The target was an antibiotic biosynthesis monooxygenase family protein from Deinococcus.

Target sequence: MYARVVMVMIRQGKTEGTVEIFQDALIPVLREQAGFRGARLLTDANSGKGLMITLWESEAQMRANEASGFFREQLARFAPVLSAPPSAEHYEVSVSV

Starting nanobody (numbered sequentially along the chain): QVQLAETGGGLVQPGGARTLSCAASESNLIVIGSGWYRQAPGKPRELVAEIHKDGEIRYGDSLKGRFTISRDNAANTVNLQMNNLAPEDTALYYCNAERKKGRRHLFYWGQGTQVTVSS

In silico complex, binder last:
Amino acid sequence: MYARVVMVMIRQGKTEGTVEIFQDALIPVLREQAGFRGARLLTDANSGKGLMITLWESEAQMRANEASGFFREQLARFAPVLSAPPSAEHYEVSVSV
Amino acid sequence: QVQLAETGGGLVQPGGARTLSCAASESNLIVIGSGWYRQAPGKPRELVAEIHKDGEIRYGDSLKGRFTISRDNAANTVNLQMNNLAPEDTALYYCNAERKKGRRHLFYWGQGTQVTVSS
Repeated sequence: MYARVVMVMIRQGKTEGTVEIFQDALIPVLREQAGFRGARLLTDANSGKGLMITLWESEAQMRANEASGFFREQLARFAPVLSAPPSAEHYEVSVSV
Repeated sequence: QVQLAETGGGLVQPGGARTLSCAASESNLIVIGSGWYRQAPGKPRELVAEIHKDGEIRYGDSLKGRFTISRDNAANTVNLQMNNLAPEDTALYYCNAERKKGRRHLFYWGQGTQVTVSS
């Protein structure tokens, strides 16, 4: 299992709007992606920092999702609510409960 | 840090053409890809075109044939040729870039250039 972790900085006052976009716009289309296994959105309203985590059955399916352009198009939905360029990293999930 | 600057917007007559240019600042980051998105009022930002580091190109739906993306590595620019423009092409056009630093992928946006198509 593999994870894509996106670090974001959310504009002041936009944390609730970011949660809404993630829940209402992103999650439904993520469920249609091959190999999608789950998602988490972590937020801290005080700092504006957030982590958007998506879980994938395999590294190949996660990278195919990126190669298709799906990930970049979904990040574009968040651009108006972010205060800095987001950054993404990939991790193998070594332990899951 | 990468800075992106869009140029070439403005008022265009229906059926007209425009070339948008995106200049990137100098960077020691590995280039992954670049592209153009647009946003009309009240609509989400949508893909227009993107070009990957391996030269693979993707266009937004129904834009194929009218729009052409190209990259000039010597000039450090990404250009969008738009032909046969119609009022539905009126939008703020954003340059986008994906860069890599080590294991981190960084996603940059320009401030946008307005294209307005009206008779």

All structures and outcomes described here were computed, and none was measured experimentally.

The R104E mutant was predicted to bind the target far less strongly than the starting design. Arg104, in the binder's CDR3, had rested against Glu89 on a target strand. Glu104 kept that contact but put two negative charges close together, and their repulsion probably explained the loss.

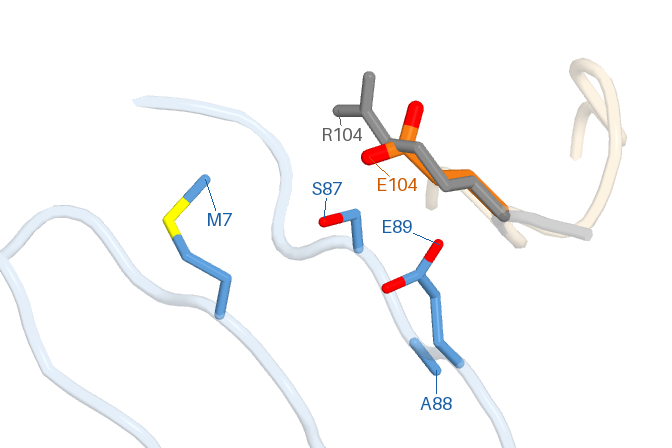
R104E near target Met7, Ser87, Ala88 and Glu89, with the old side chain in gray, the new one in orange and target residues in blue. In every panel, a dashed line is a polar contact in that particular model; the text counts only contacts that most of the models share.

Adding R58N, E98R and R103T to the starting design was expected to make binding much weaker. Arg58 in CDR2 had formed a salt bridge with the target's Glu73, Glu98 in CDR3 had formed one with target Arg72, and Arg103, also in CDR3, had hydrogen-bonded to target His90 and Tyr91. The mutant could not be placed reliably on the target. Arg98 might have repelled Arg72, but the three effects could not be separated.

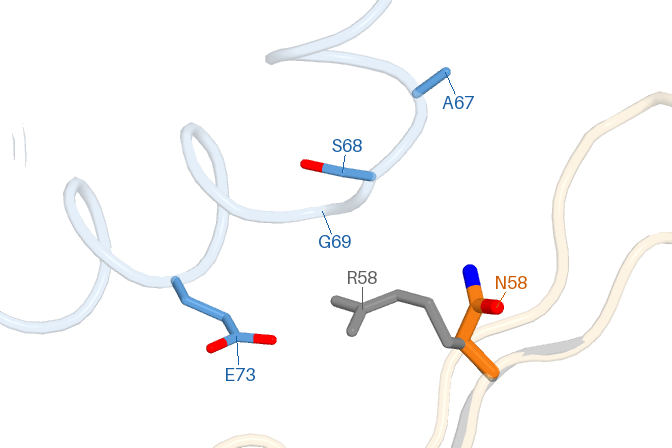
R58N near target Ala67, Ser68, Gly69 and Glu73, with the mutant laid onto the earlier design's pose.

E50F and R103K together greatly impaired predicted binding relative to the starting design. Glu50 in CDR2 had also been paired with the target's Arg72, a salt bridge that phenylalanine cannot make. Lys103 retained a positive charge but had fewer hydrogen-bond donors than arginine. No dependable binding geometry emerged to show which mutation mattered more.

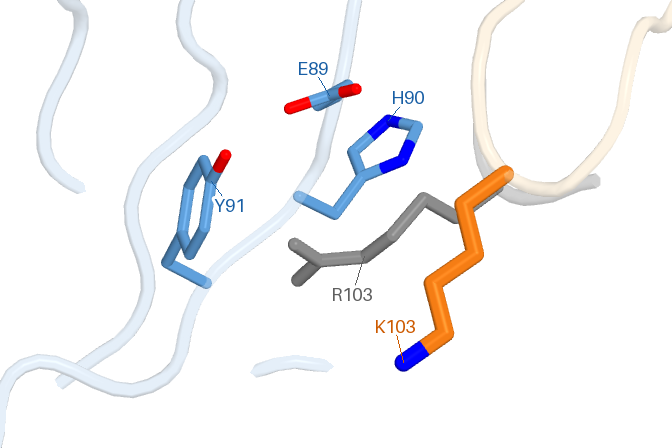
R103K near target Glu89, His90 and Tyr91.

After R104N, predicted affinity stood far below that of the starting design, and the binder's position on the target became uncertain. Because a neutral residue also fared badly beside the target's Glu89, avoiding repulsion was apparently not enough. The position seemed to benefit from arginine's positive charge, its reach, or both.

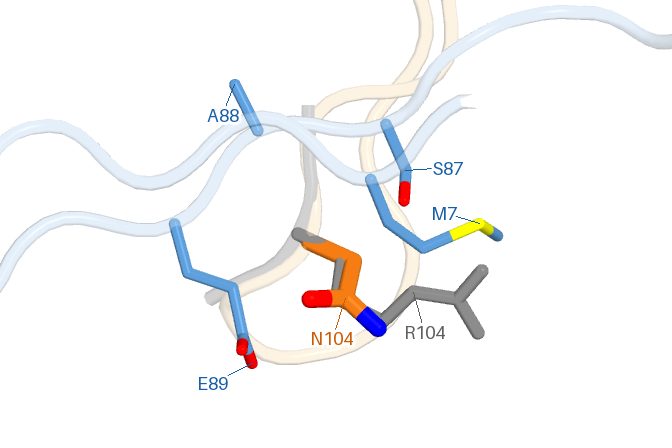
R104N near target Met7, Ser87, Ala88 and Glu89.

Following R58N alone, the modelled complex was much less stable than that of the starting design. Arg58 had lain along the target's Ser68 and Gly69, hydrogen-bonded to the Ser68 backbone and paired with Glu73. The short, neutral Asn58 made no lasting contact, and the binder's Leu47 and Trp109 lost touch with target Glu73 and Ala79, respectively. Arg58 thus appeared to be an anchor.

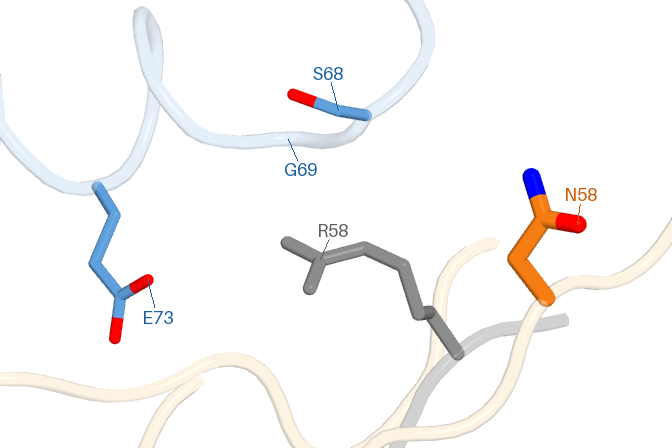
R58N near target Ser68, Gly69 and Glu73.

With G33D, the binder was predicted to grip the target better than the starting design did. Gly33 in CDR1 had made no consistent contact, whereas Asp33 lay against the target's Arg72 and formed a salt bridge with it. This gain apparently outweighed a lost contact between the binder's Arg45 and target Ala76. The mutant became the best design so far, and G33D was carried forward.

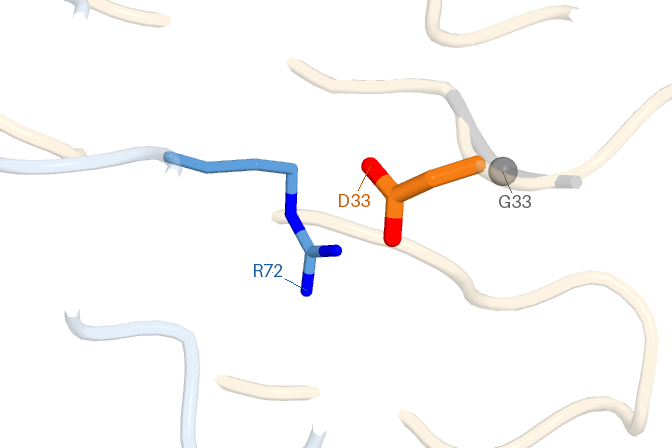
G33D beside target Arg72.

The Y108W mutant appeared in the prediction to bind less strongly than the best design so far. Both the old and the new CDR3 ring rested on Pro85 in a target loop. In the binder's framework, Arg45 regained target Ala76, and Trp109 reached target Leu75 and Pro86. These added contacts did not explain the decline.

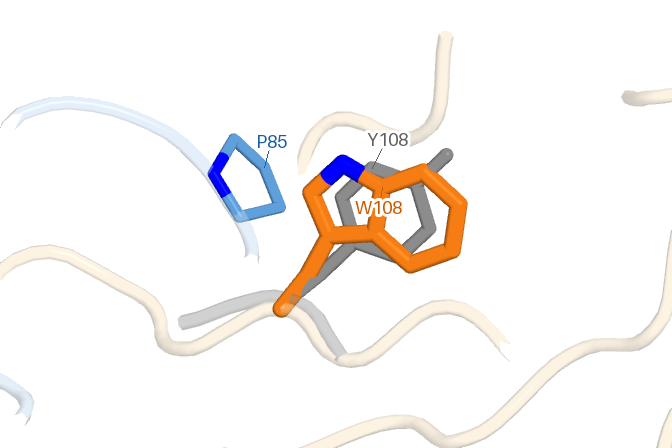
Y108W beside target Pro85.

Introducing F107E into the best design so far was expected to weaken binding sharply. Phe107 in CDR3 had sat against the target's Phe71, Leu75 and Pro86, with a backbone hydrogen bond to Pro86. The mutant had no well-defined bound position, plausibly because glutamate removed the ring and brought a charge onto a hydrophobic patch.

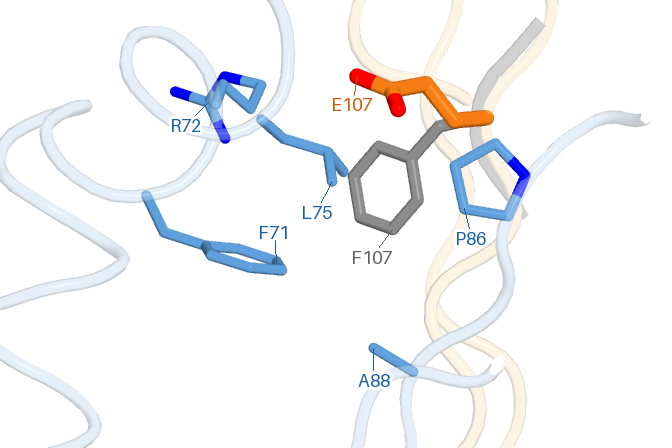
F107E near target Phe71, Arg72, Leu75, Pro86 and Ala88, with the mutant laid onto the earlier design's pose.

R58K combined with L106M badly hurt predicted binding compared with the best design so far. Lys58 kept the hydrogen bond to the target's Ser68 backbone, but neither the Glu73 salt bridge nor the close fit along Ser68 and Gly69. In CDR3, Leu106 had leaned on target Ser87, whereas Met106 only grazed Pro86 and Ser87. The binder's Asp33 also fitted less closely against target Arg72. Charge alone seemed not to reproduce the contacts of Arg58, although L106M may have shared in the loss.

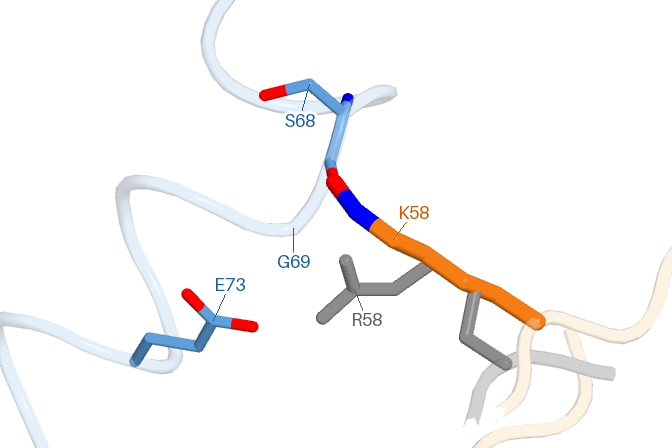
R58K near target Ser68, Gly69 and Glu73.

After R58S and R104Y, computed affinity fell well below that of the best design so far. In that design, Arg58 paired with the target's Glu73, while Arg104 lay across target Ser87 and Glu89 and formed a salt bridge with the latter. Neither neutral replacement could supply such a pairing, and the arrangement of the complex was left unresolved.

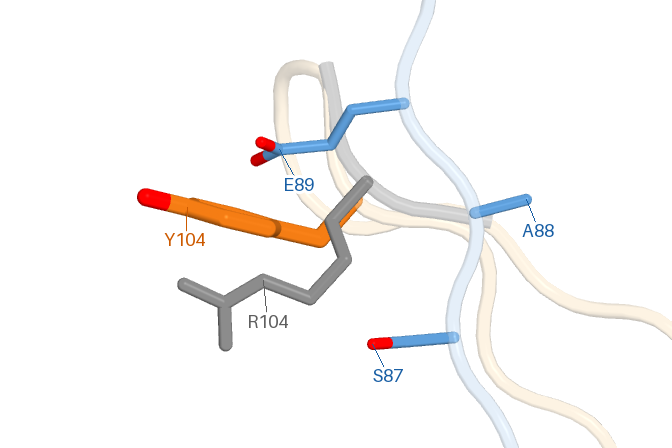
R104Y near target Ser87, Ala88 and Glu89, with the mutant laid onto the earlier design's pose.

Following F107L, the complex was predicted to be far less stable than with the best design so far, and no trustworthy placement was found. Leucine preserved the hydrophobic character of Phe107 but was smaller and branched. The patch formed by the target's Phe71, Leu75 and Pro86 therefore seemed to favor a broad, flat ring.

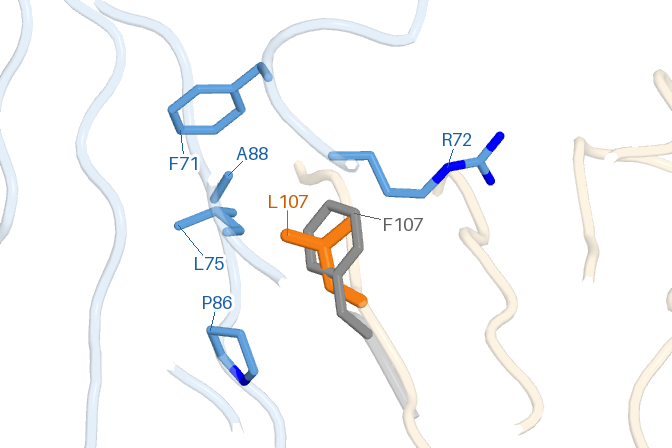
F107L near target Phe71, Arg72, Leu75, Pro86 and Ala88.

With E98D and Y108W, the binder's modelled grip was much worse than that of the best design so far, and its orientation was uncertain. Y108W, beside the target's Pro85, had been less damaging alone, which implicated E98D or the combination. Aspartate is one methylene shorter than glutamate and may have struggled to preserve the salt bridge to target Arg72.

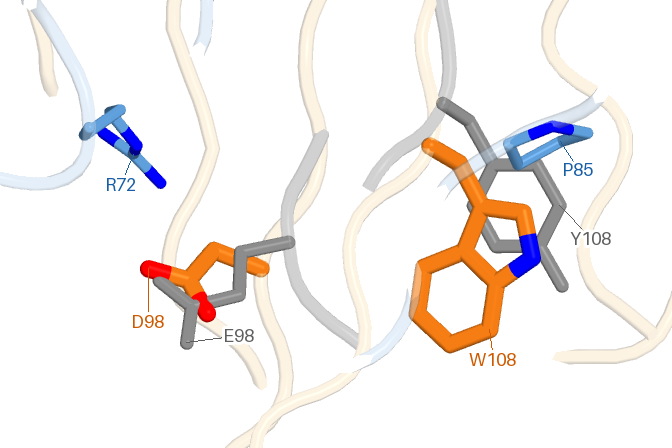
E98D and Y108W near target Arg72 and Pro85.

The mutant carrying R58H, R103L and L106F was predicted to bind far less strongly than the best design so far. His58 merely brushed the target's Ala67, giving up the contacts with Ser68, Gly69 and Glu73. Leu103 lost arginine's salt bridge to target Glu89 and its hydrogen bond to the His90 backbone, while Phe106 met target Ser87 as leucine had. Small gains at the binder's Arg45 and Phe107 did not compensate. Removal of Arg58 was a likely contributor, given the result for R58N alone.

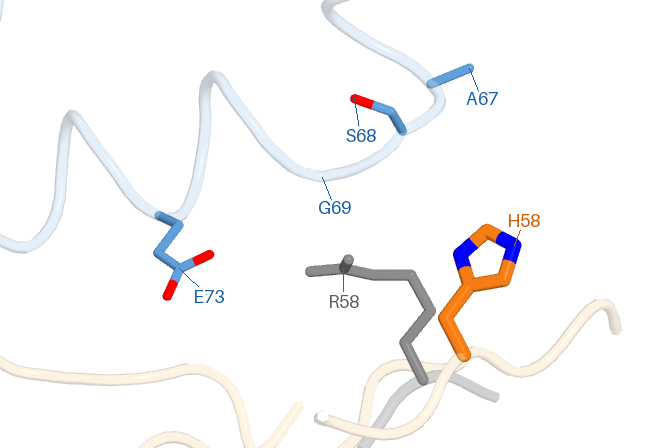
R58H near target Ala67, Ser68, Gly69 and Glu73.

Adding E98Y, R103G and F107N to the best design so far was expected to make binding much weaker. These CDR3 mutations removed a charged partner of the target's Arg72, a side chain that reached target Glu89 and His90, and the ring on the hydrophobic patch. No credible bound arrangement was obtained. The small, polar Asn107 seemed ill suited to the patch, but its share of the loss was unknown.

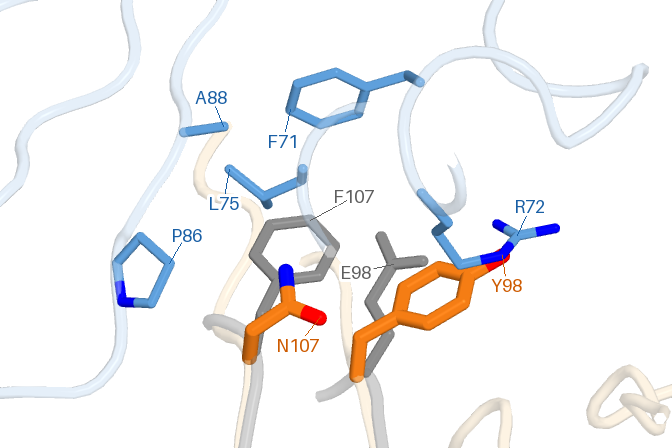
F107N and E98Y near target Phe71, Arg72, Leu75, Pro86 and Ala88, with the mutant laid onto the earlier design's pose.

L106V and F107Y together improved predicted binding over the best design so far. Tyr107 kept phenylalanine's contacts with the target's Phe71, Leu75 and Pro86, including the backbone hydrogen bond, and also reached Arg72. Val106 only skimmed target Pro85, Pro86 and Ser87, but β-branched residues favor an extended backbone, which might have suited this stretch beside the target strand. Neither mutation was tested alone, and both were carried forward in the new best design so far.

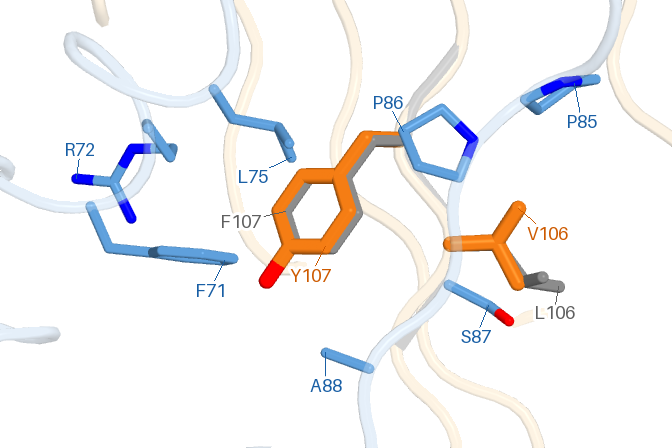
F107Y and L106V near target Phe71, Arg72, Leu75, Pro85, Pro86, Ser87 and Ala88.

After D33F, S34L and R103P, predicted affinity stood above that of the best design so far. Phe33 gave up the salt bridge to the target's Arg72 but still lay against it, as aromatic rings often do with arginine. The binder's Glu50 settled closer to Arg72, while Tyr107 lost that contact. Position 34 in CDR1 had no stable target contact before or after. Pro103 lost the hydrogen bond to target His90 and only lightly met Ala88 and Glu89, although it may have stiffened CDR3. Credit could not be assigned, but Arg103 was evidently dispensable in this setting. All three mutations were retained in the new best design so far.

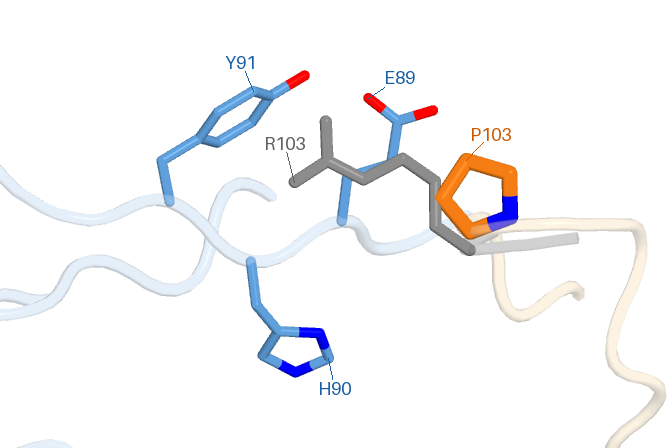
R103P near target Glu89, His90 and Tyr91.

Following H105Y, the modelled complex was about as stable as that of the best design so far. Both CDR3 residues formed a backbone hydrogen bond with the target's Ala88, which probably explained the tolerance. Tyr105 added a contact with target His90, while the binder's Glu50 fitted less snugly against target Arg72. The mutation was not kept.

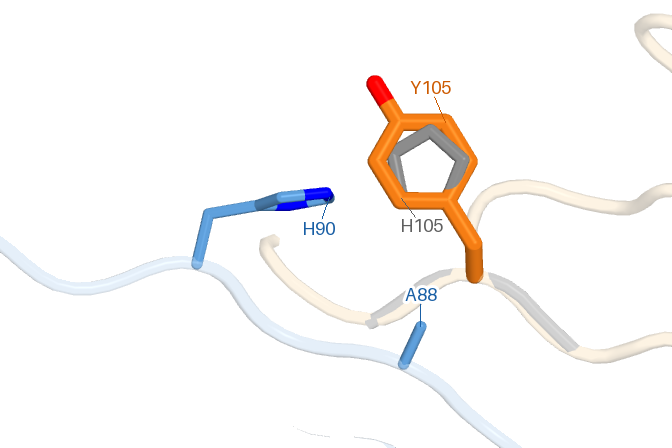
H105Y near target Ala88 and His90.

With R58H, R104G and V106P, the binder was predicted to hold the target far more weakly than the best design so far, and it could not be positioned with any certainty. The salt bridges to the target's Glu73 and Glu89 had depended on the two arginines that were removed. Pro106 might also have distorted the CDR3 backbone between its hydrogen bonds to target Pro86 and Ala88.

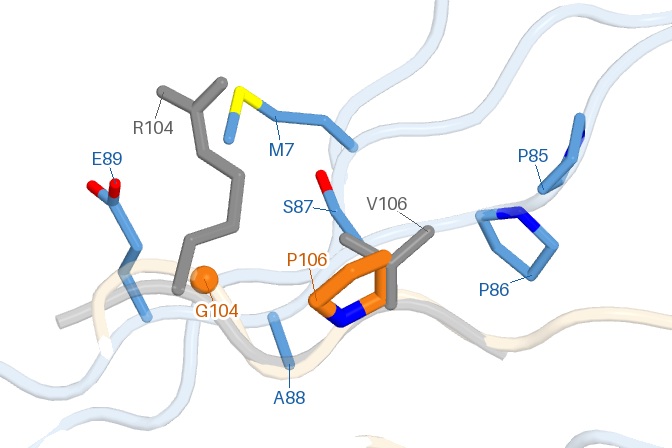
R104G and V106P near target Met7, Pro85, Pro86, Ser87, Ala88 and Glu89, with the mutant laid onto the earlier design's pose.

The Y107L mutant was predicted to bind less strongly than the best design so far. Leu107 kept the target's Leu75 and the backbone hydrogen bond to Pro86, and it reached Arg72, but it no longer lay against Phe71 or Pro86. New contacts from the binder's Arg45 and Trp109 did not make up the difference. The penalty was milder than for F107L earlier, but again suggested a preference for an aromatic ring.

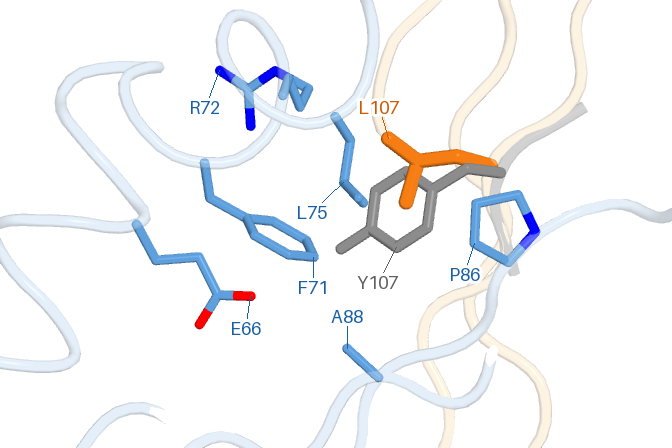
Y107L near target Glu66, Phe71, Arg72, Leu75, Pro86 and Ala88.

The best design overall differed from the start by G33F, S34L, R103P, L106V and F107Y. It was predicted to bind far better than the starting nanobody, and its interface was modelled with confidence.

Final sequence: QVQLAETGGGLVQPGGARTLSCAASESNLIVIFLGWYRQAPGKPRELVAEIHKDGEIRYGDSLKGRFTISRDNAANTVNLQMNNLAPEDTALYYCNAERKKGPRHVYYWGQGTQVTVSS

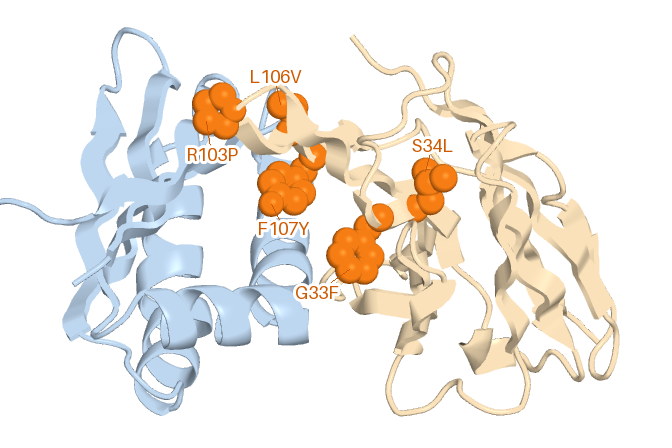
The whole final complex, with the target in pale blue, the binder in pale orange and the side chains that differ from the start as orange spheres.

Overall, the predictions favored a binder that engaged both a helical face of the target and a nearby strand. On the helical side, they favored Arg58 for the target's Ser68, Gly69 and Glu73. Target Arg72 was best surrounded by Glu50, Glu98 and a side chain at position 33, where aspartate improved on glycine and phenylalanine appeared in the best design. The hydrophobic patch of target Phe71, Leu75 and Pro86 favored tyrosine or phenylalanine at binder position 107.

Along the strand and the loop leading into it, the predictions favored Arg104 opposite target Glu89, Tyr108 on target Pro85, and backbone hydrogen bonds from binder positions 105 and 107 to target Ala88 and Pro86. The framework residues Tyr37, Arg45, Leu47 and Trp109 covered target Glu73, Ala76 and Ala79, but were never mutated. Binder positions 103, 105 and 106 allowed some variation.

The predictions disfavored replacing Arg58 or Arg104, putting leucine or a charge in place of the ring at 107, and enlarging Tyr108 to tryptophan. Every mutant that altered Glu50 or Glu98 also fared poorly, although always alongside other mutations.